# A helical minibinder against AtoC

The target was acetoacetate metabolism regulatory protein AtoC from Euryarchaeota, and the sequence used may represent a single domain of it.

Target sequence: MVKVLIAEDYLELLDFYKISLGYELLLAKDGDEALEMYIKHKPDIVLMDLKLPKKDGIEVTKEILKIDPDARIVAITAYGYLGPKALEVGAKDVIRKPFKISELNDLISKYAKKQN

Starting binder, 69 residues: SEEERERARVTRAAILIVLFLIRLMRDLGEEPEPESVIDEAFEMVPEISPHPDEKVREIIEEVLEEVLQ

Predicted complex (target, then binder):
Amino acid sequence: MVKVLIAEDYLELLDFYKISLGYELLLAKDGDEALEMYIKHKPDIVLMDLKLPKKDGIEVTKEILKIDPDARIVAITAYGYLGPKALEVGAKDVIRKPFKISELNDLISKYAKKQN
Amino acid sequence: SEEERERARVTRAAILIVLFLIRLMRDLGEEPEPESVIDEAFEMVPEISPHPDEKVREIIEEVLEEVLQ
Repeated sequence: MVKVLIAEDYLELLDFYKISLGYELLLAKDGDEALEMYIKHKPDIVLMDLKLPKKDGIEVTKEILKIDPDARIVAITAYGYLGPKALEVGAKDVIRKPFKISELNDLISKYAKKQN
Repeated sequence: SEEERERARVTRAAILIVLFLIRLMRDLGEEPEPESVIDEAFEMVPEISPHPDEKVREIIEEVLEEVLQ
């Protein structure tokens, strides 16, 4: 089963993911939690909100890729100007809030590490 | 029943998305408009599209009325 780390500070959206997605979910509410969970659990893909409390998503993306250059990180943002910045630091793709759940599932299928 | 359990899950998903959208719009400096919130929730929660259950829609409208007052 694909292990997905989601970093998101809108608690209602996190709860929506819990009841709507069929992956093994790791849910982080801020950038410090996201980094900690990546190191501990090595998920197959990260869905990274770029506006996070404590440590922003751009910084967390850079730190994860420094530790694990093979990390698969897709950025999520309501702020269009952040998308190019995320790609610049190594995110695989960007999705804009709000989004269709099918778009999220498609990106997970496309970028998640393959199970062997 | 399976049907009742699924309806409850879909209703909860829709409520969560409505609450999220209201917070997002306010964080972006926008006024949440009830019909705009409903339309966007339609896109995010596929189970209420294209034929939303009448009870689910009523619950969503009640939540919007309560939160936007």

The site on the target had a largely nonpolar middle, made of Leu13, Phe16 and Ile19, bordered by the acidic Glu12 and Asp15. Target loops supplied Tyr10, Ala78 and Tyr79, and the target stretch from Lys97 to Ser102 formed another edge. Binder helix 1 ran from target Ile19 past Phe16 to Tyr10, while binder helix 2 lay against target Pro98, Phe99 and Ile101.

All structures and outcomes here were predicted computationally, and none was tested at the bench. Each variant was made from the best design so far, called the parent, and compared with it. Mutations always refer to the binder.

## Helix 1 and the middle of the site

The first variant, L16N, replaced a leucine that rested against target Glu12, Asp15 and Phe16. Predicted binding was greatly reduced. Binder Asn16 reached the same residues, so the loss probably reflected the character of the contact: a small polar amide covers a phenyl ring less well than leucine and is costly to take out of water.

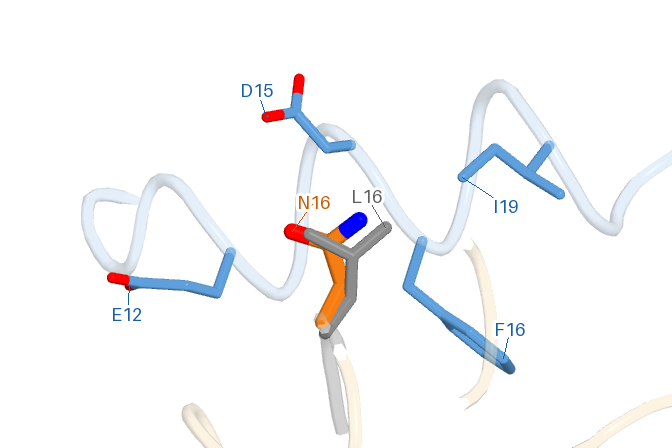
L16N near target Glu12, Asp15, Phe16 and Ile19, with the old side chain in gray, the new one in orange and target residues in blue. Here and below, any dashes link polar atoms that lie close in one sampled model; the discussion ignores those that don't recur across predictions.

R9A+R12K+L24F changed both ends of the helix 1 binding face. Binder Arg9 and Arg12 had leaned on target Ile19, with Arg9 also hydrogen bonding to its backbone, and binder Leu24 had touched target Tyr10. The variant underperformed in silico. Binder Lys12 stayed on target Ile19, and binder Phe24 spread over target Tyr10, Ala78 and Lys97, but binder Ala9 made no lasting contact. Losing the hydrogen bond may have outweighed the added packing, although the mutations were not separated.

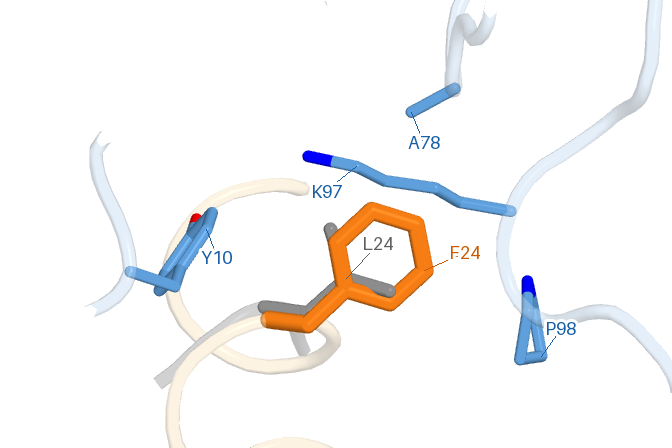
L24F with target Tyr10, Ala78, Lys97 and Pro98.

## The patch around target Pro98

In L21V+E40Q+E43M, binder Leu21 had grazed target Pro98, binder Glu40 had sat against it, and binder Glu43 had only brushed target Lys100 and Ile101. Predicted binding was essentially unchanged, and the parent was kept. Binder Gln40 and Met43 both met the proline, while the shorter Val21 fell out of reach. Small gains and losses may have cancelled.

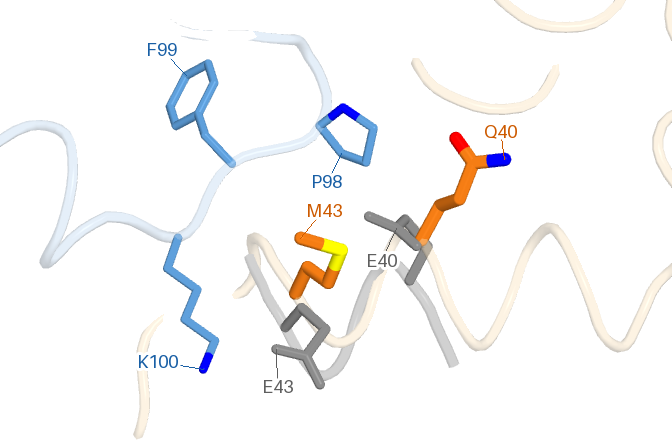
E43M and E40Q with target Pro98, Phe99 and Lys100.

## Binder position 16 and the acidic border

L16E put a negative charge in place of the leucine lying on target Glu12, Asp15 and Phe16. It came out far behind in the prediction. Binder Glu16 still touched target Asp15 and Phe16, but its carboxylate sat close to that of the aspartate. Repulsion probably added to the cost of losing a nonpolar side chain.

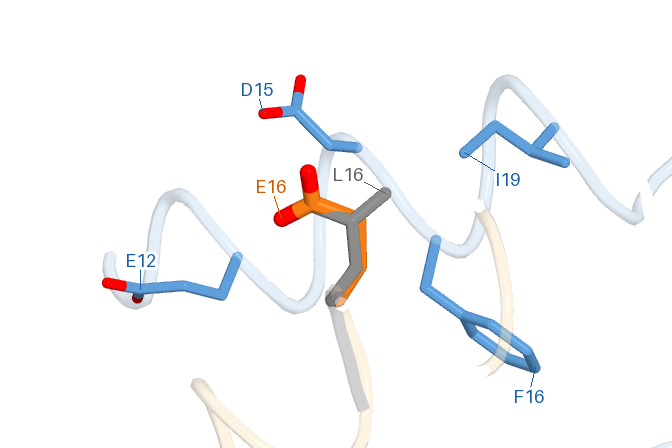
L16E beside target Glu12, Asp15, Phe16 and Ile19.

L16R+F20M+M44I replaced the same leucine along with binder Phe20, which had contacted target Tyr10, Leu13 and Lys97, and binder Met44, which had covered target Pro98 and Phe99. The variant underperformed badly in silico. It could not be placed reliably on the target, so no new contacts could be read. Arginine might seem suited to an acidic border, but changing these nonpolar residues together may have disturbed too much packing.

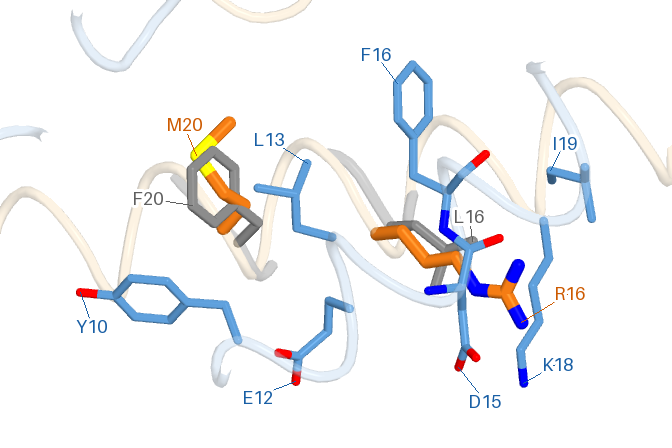
L16R and F20M, overlaid on the parent's pose, with target Tyr10, Glu12, Leu13, Asp15, Phe16, Lys18 and Ile19.

L16H+E43Q+M44I again changed binder Leu16 and Met44, now with Glu43, at the fringe of target Lys100 and Ile101. It came out level in the prediction and was not kept. Binder His16 hydrogen bonded to target Glu12 while staying against Asp15 and Phe16, and binder Ile44 met target Phe16. Binder Glu47 gained hydrogen bonds to the backbone of target Ile101 and Ser102, whereas binder Arg23 lost its salt bridge to target Glu12. The histidine ring may have been a tolerable substitute, or gains elsewhere may have hidden its cost.

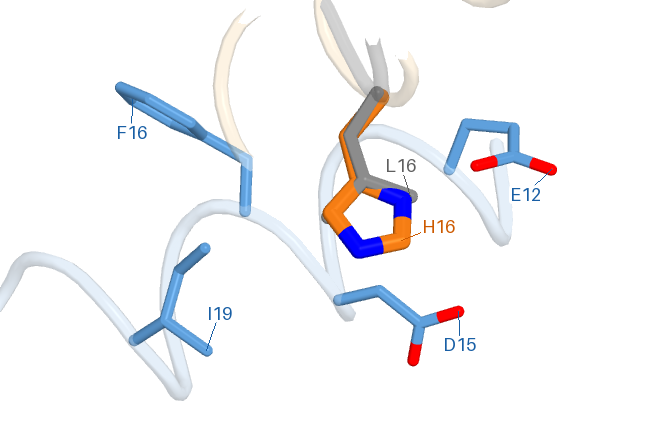
L16H with target Glu12, Asp15, Phe16 and Ile19.

## Helix 2 and the flank of helix 1

E40L+P46G+P52S altered binder Glu40, on target Pro98, binder Pro46, on target Ile101, and binder Pro52, a loop residue with no regular target partner. Predicted binding improved, and this became the parent. Binder Leu40 kept the proline contact, and Gly46 no longer held on to the target. Binder Glu47 now lay against target Lys100 and hydrogen bonded to the backbone and side chain of target Ser102. Leucine plausibly suited the nonpolar proline ring, and glycine may have let its neighbour settle, but no single mutation could be credited.

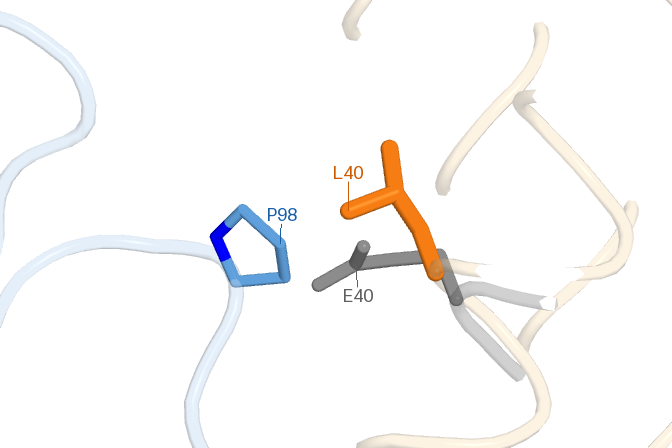
E40L next to target Pro98.

L19K exchanged a leucine touching target Glu12 for a positively charged residue. The prediction showed no real difference, so the parent stayed. Binder Lys19 lay against the glutamate without forming a salt bridge, which may be why the opposite charge brought no benefit.

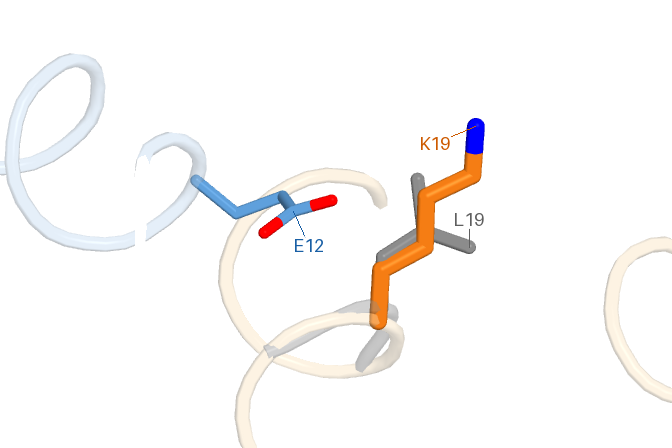
L19K next to target Glu12.

E43M was then made alone, replacing a glutamate that just skimmed target Phe99 and Lys100. This variant outperformed the parent in silico and was carried forward. Binder Met43 lay across target Pro98, Phe99 and Lys100. Elsewhere, binder Phe20 regained contact with target Lys97, and binder Arg12 eased away from target Ile19. A long, flexible, nonpolar side chain probably fitted this loop better than a carboxylate. The earlier variant containing E43M had shown no gain, suggesting that its companions or its parent had mattered.

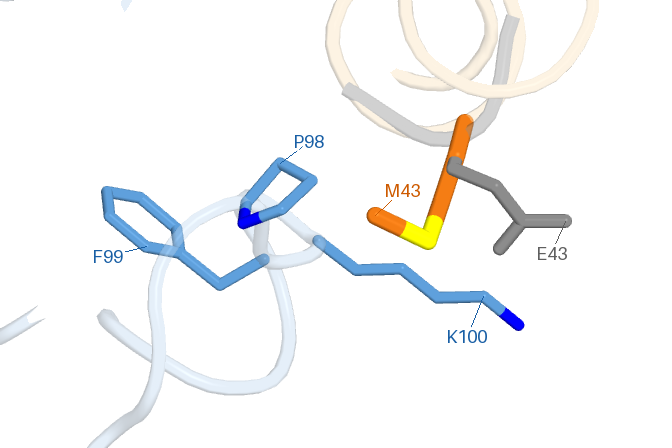
E43M with target Pro98, Phe99 and Lys100.

## Along helix 1, from target Ile19 to Tyr10

L19K was repeated on the new parent, where binder Leu19 still touched target Glu12. Predicted binding was again unchanged, and the mutation was not kept. The lysine preserved that contact with no salt bridge, and binder Arg12 returned to target Ile19. Either side chain seemed acceptable here.

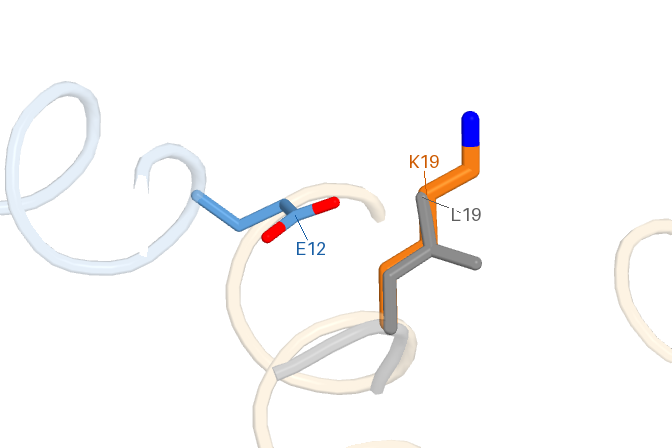
L19K and the neighbouring target Glu12.

A14S added a hydroxyl to a binder alanine that had no persistent contact with the target. The variant finished about even with the parent in silico and was set aside. Serine found no target partner either, consistent with a position outside the binding face.

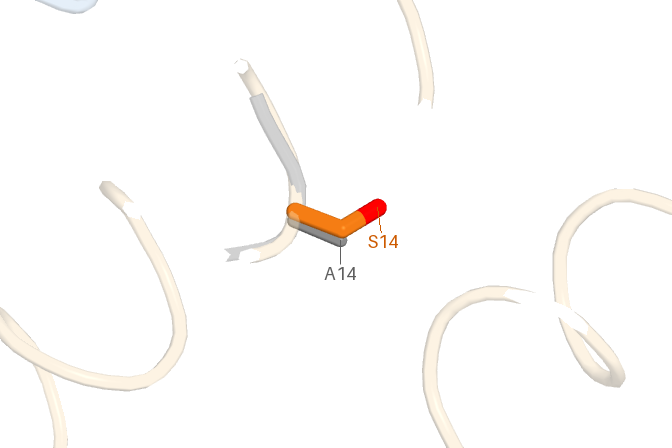
A14S, with no target residue near enough to be drawn.

R9M+L16R+D27N changed binder Arg9, by now only grazing target Ile19, binder Leu16, on target Glu12, Asp15 and Phe16, and binder Asp27, hydrogen bonded to target Tyr10. Predicted binding fell sharply, and no dependable bound arrangement emerged. Both variants with binder Arg16 behaved this way, which cast suspicion on that long, charged side chain, though it was never tested alone.

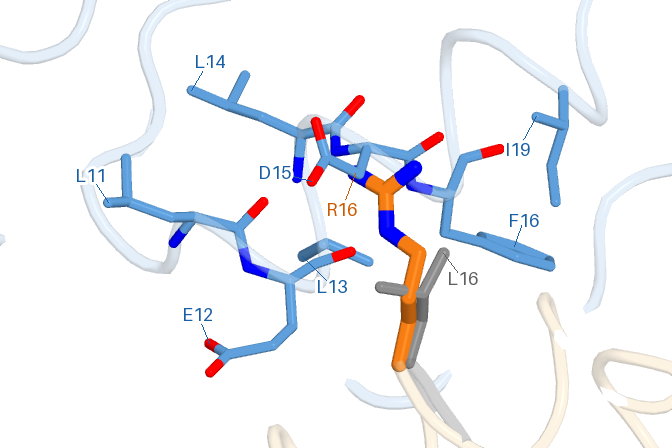
L16R, superimposed on the parent's pose, with target Leu11, Glu12, Leu13, Leu14, Asp15, Phe16 and Ile19.

R12K shortened a binder arginine that was in marginal contact with target Ile19. It came out neither ahead nor behind in the prediction, and the parent remained. Binder Lys12 settled against the isoleucine, apparently too modest a gain to matter by itself.

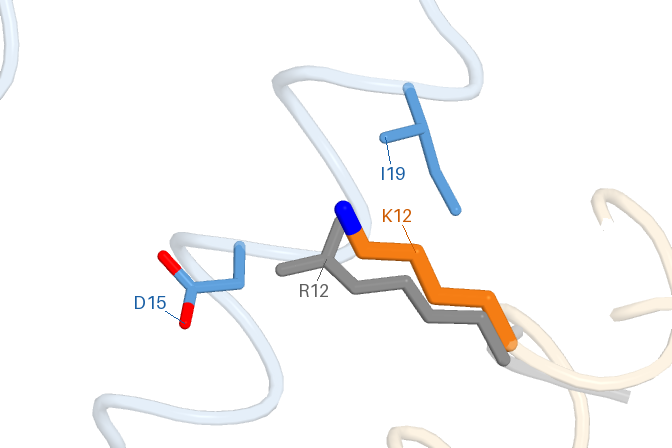
R12K with target Asp15 and Ile19.

A13L+L24D+M43W replaced binder Ala13, against target Phe16, binder Leu24, against target Tyr10 and Ala78, and binder Met43, across target Pro98, Phe99 and Lys100. The variant trailed far behind in the prediction. Its placement was too uncertain to assign contacts. Leucine may have crowded the phenylalanine, aspartate may have buried a charge in a nonpolar spot, or tryptophan may have been too bulky for the loop.

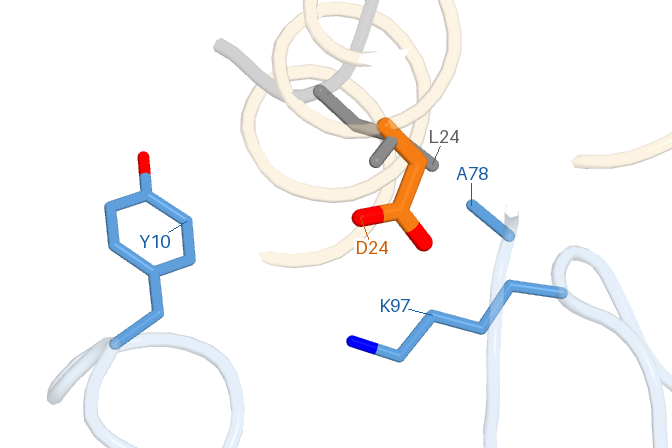
L24D with target Tyr10, Ala78 and Lys97.

R9K+F20N+L28N changed binder Arg9, at the edge of target Ile19, binder Phe20, on target Tyr10, Leu13 and Lys97, and binder Leu28, on target Ala78 and Tyr79. A large drop in predicted binding followed, with no trustworthy model of the complex. The likeliest explanation was that the small polar asparagines removed much of the hydrophobic surface facing the target tyrosines, though individual effects were unresolved.

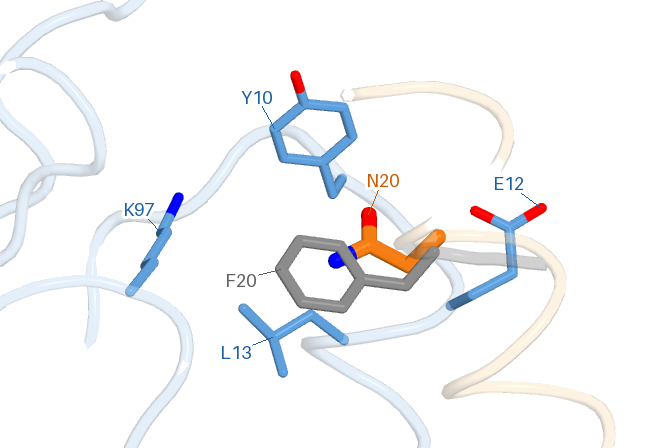
F20N, placed on the parent's pose, with target Tyr10, Glu12, Leu13 and Lys97.

## The proline patch and the acidic border

L40F put an aromatic ring in place of the binder leucine on target Pro98. Predicted binding held steady, and leucine was retained. Binder Phe40 touched only the same proline, suggesting that the extra bulk found nothing more to cover.

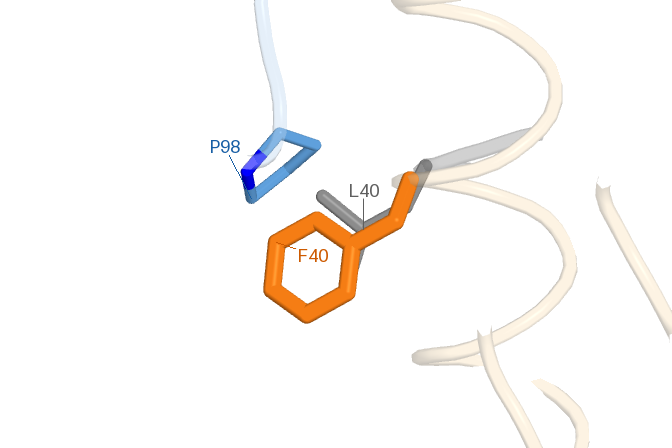
L40F beside target Pro98.

L16N+R23K+M43E involved both helices. Binder Leu16 had contacted target Glu12, Asp15 and Phe16, binder Arg23 had lain on target Tyr10 and paired with Glu12, and binder Met43 had spanned target Pro98 to Lys100. The variant underperformed the parent in silico. Binder Lys23 preserved the salt bridge. Binder Asn16 hydrogen bonded to target Asp15 but left Phe16, and binder Glu43 only brushed target Lys100. Binder Arg12 gained a salt bridge to target Asp15 and contact with Ile19. The new polar interactions apparently did not repay the lost nonpolar packing, in line with the single mutations at binder positions 16 and 43.

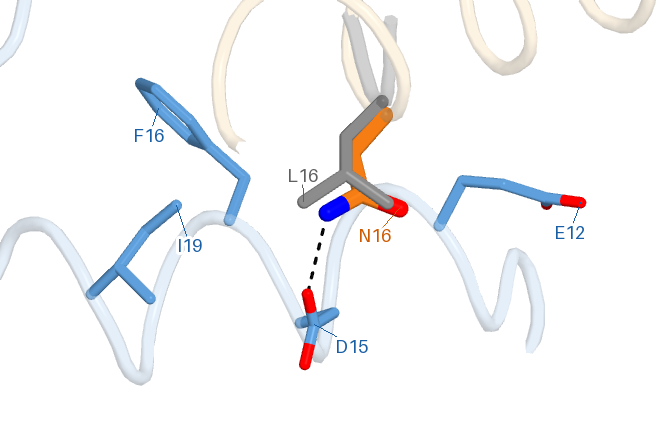
L16N among target Glu12, Asp15, Phe16 and Ile19.

R12K+L19K+H51F changed binder Arg12, skimming target Ile19, binder Leu19, on target Glu12, and binder His51, a loop residue with no stable target contact. It came out ahead in the prediction and became the parent. Binder Lys12 rested on target Ile19 and binder Lys19 on target Glu12, while binder Phe51 stayed off the interface and binder Phe20 lost touch with target Lys97. These contacts did not explain the gain. Each lysine had been neutral alone, so an indirect effect of H51F or the combination could have been responsible.

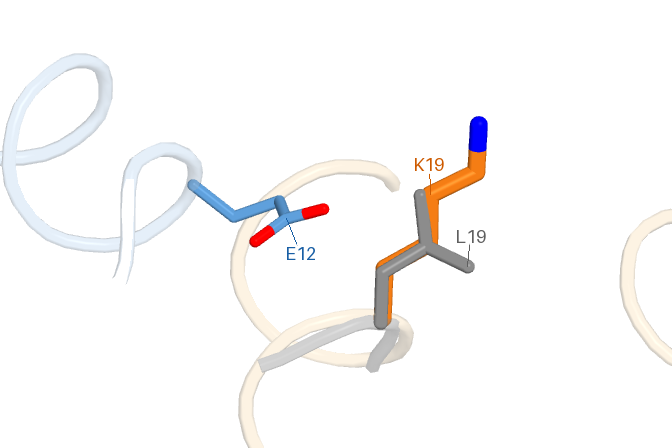
L19K shown with target Glu12.

## The interface as a whole

That last variant was the best design overall. It carried R12K+L19K+E40L+E43M+P46G+H51F+P52S, far outperformed the starting binder in silico, and had a confidently predicted interface.

Final binder: SEEERERARVTKAAILIVKFLIRLMRDLGEEPEPESVIDLAFMMVGEISPFSDEKVREIIEEVLEEVLQ

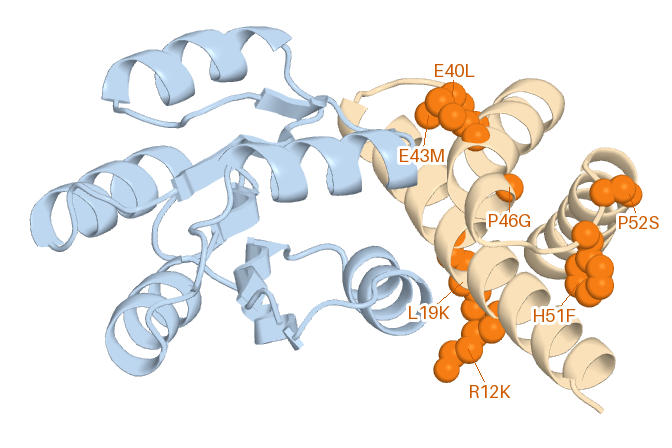
The final complex, with the target in pale blue, the binder in pale orange and the side chains that differ from the start as orange spheres.

The predictions favored a nonpolar face on binder helix 1: Ala13, Leu16 and Ile17 over target Phe16, followed by binder Phe20, Leu24 and Leu28 across target Leu13, Tyr10, Ala78 and Tyr79. The evidence was clearest for binder Leu16, since the others were changed only in combinations or not at all. On binder helix 2, the predictions favored methionine over glutamate at position 43, against target Pro98, Phe99 and Lys100. Binder Met44 lay alongside, and leucine or phenylalanine served about equally at binder position 40.

Polar contacts framed this surface in the favored design. Binder Arg23 paired with target Glu12, binder Asp27 hydrogen bonded to target Tyr10, and binder Glu47 hydrogen bonded to target Ile101 and Ser102. Binder positions 12 and 19 accepted lysine.

The predictions argued most directly against asparagine or glutamate at binder position 16. They also disfavored combinations that put arginine there, placed small polar residues at binder positions 20, 24 and 28, or enlarged positions 13 and 43. Even beside the target's acidic residues, they favored keeping its nonpolar surface covered over trading that cover for new polar contacts.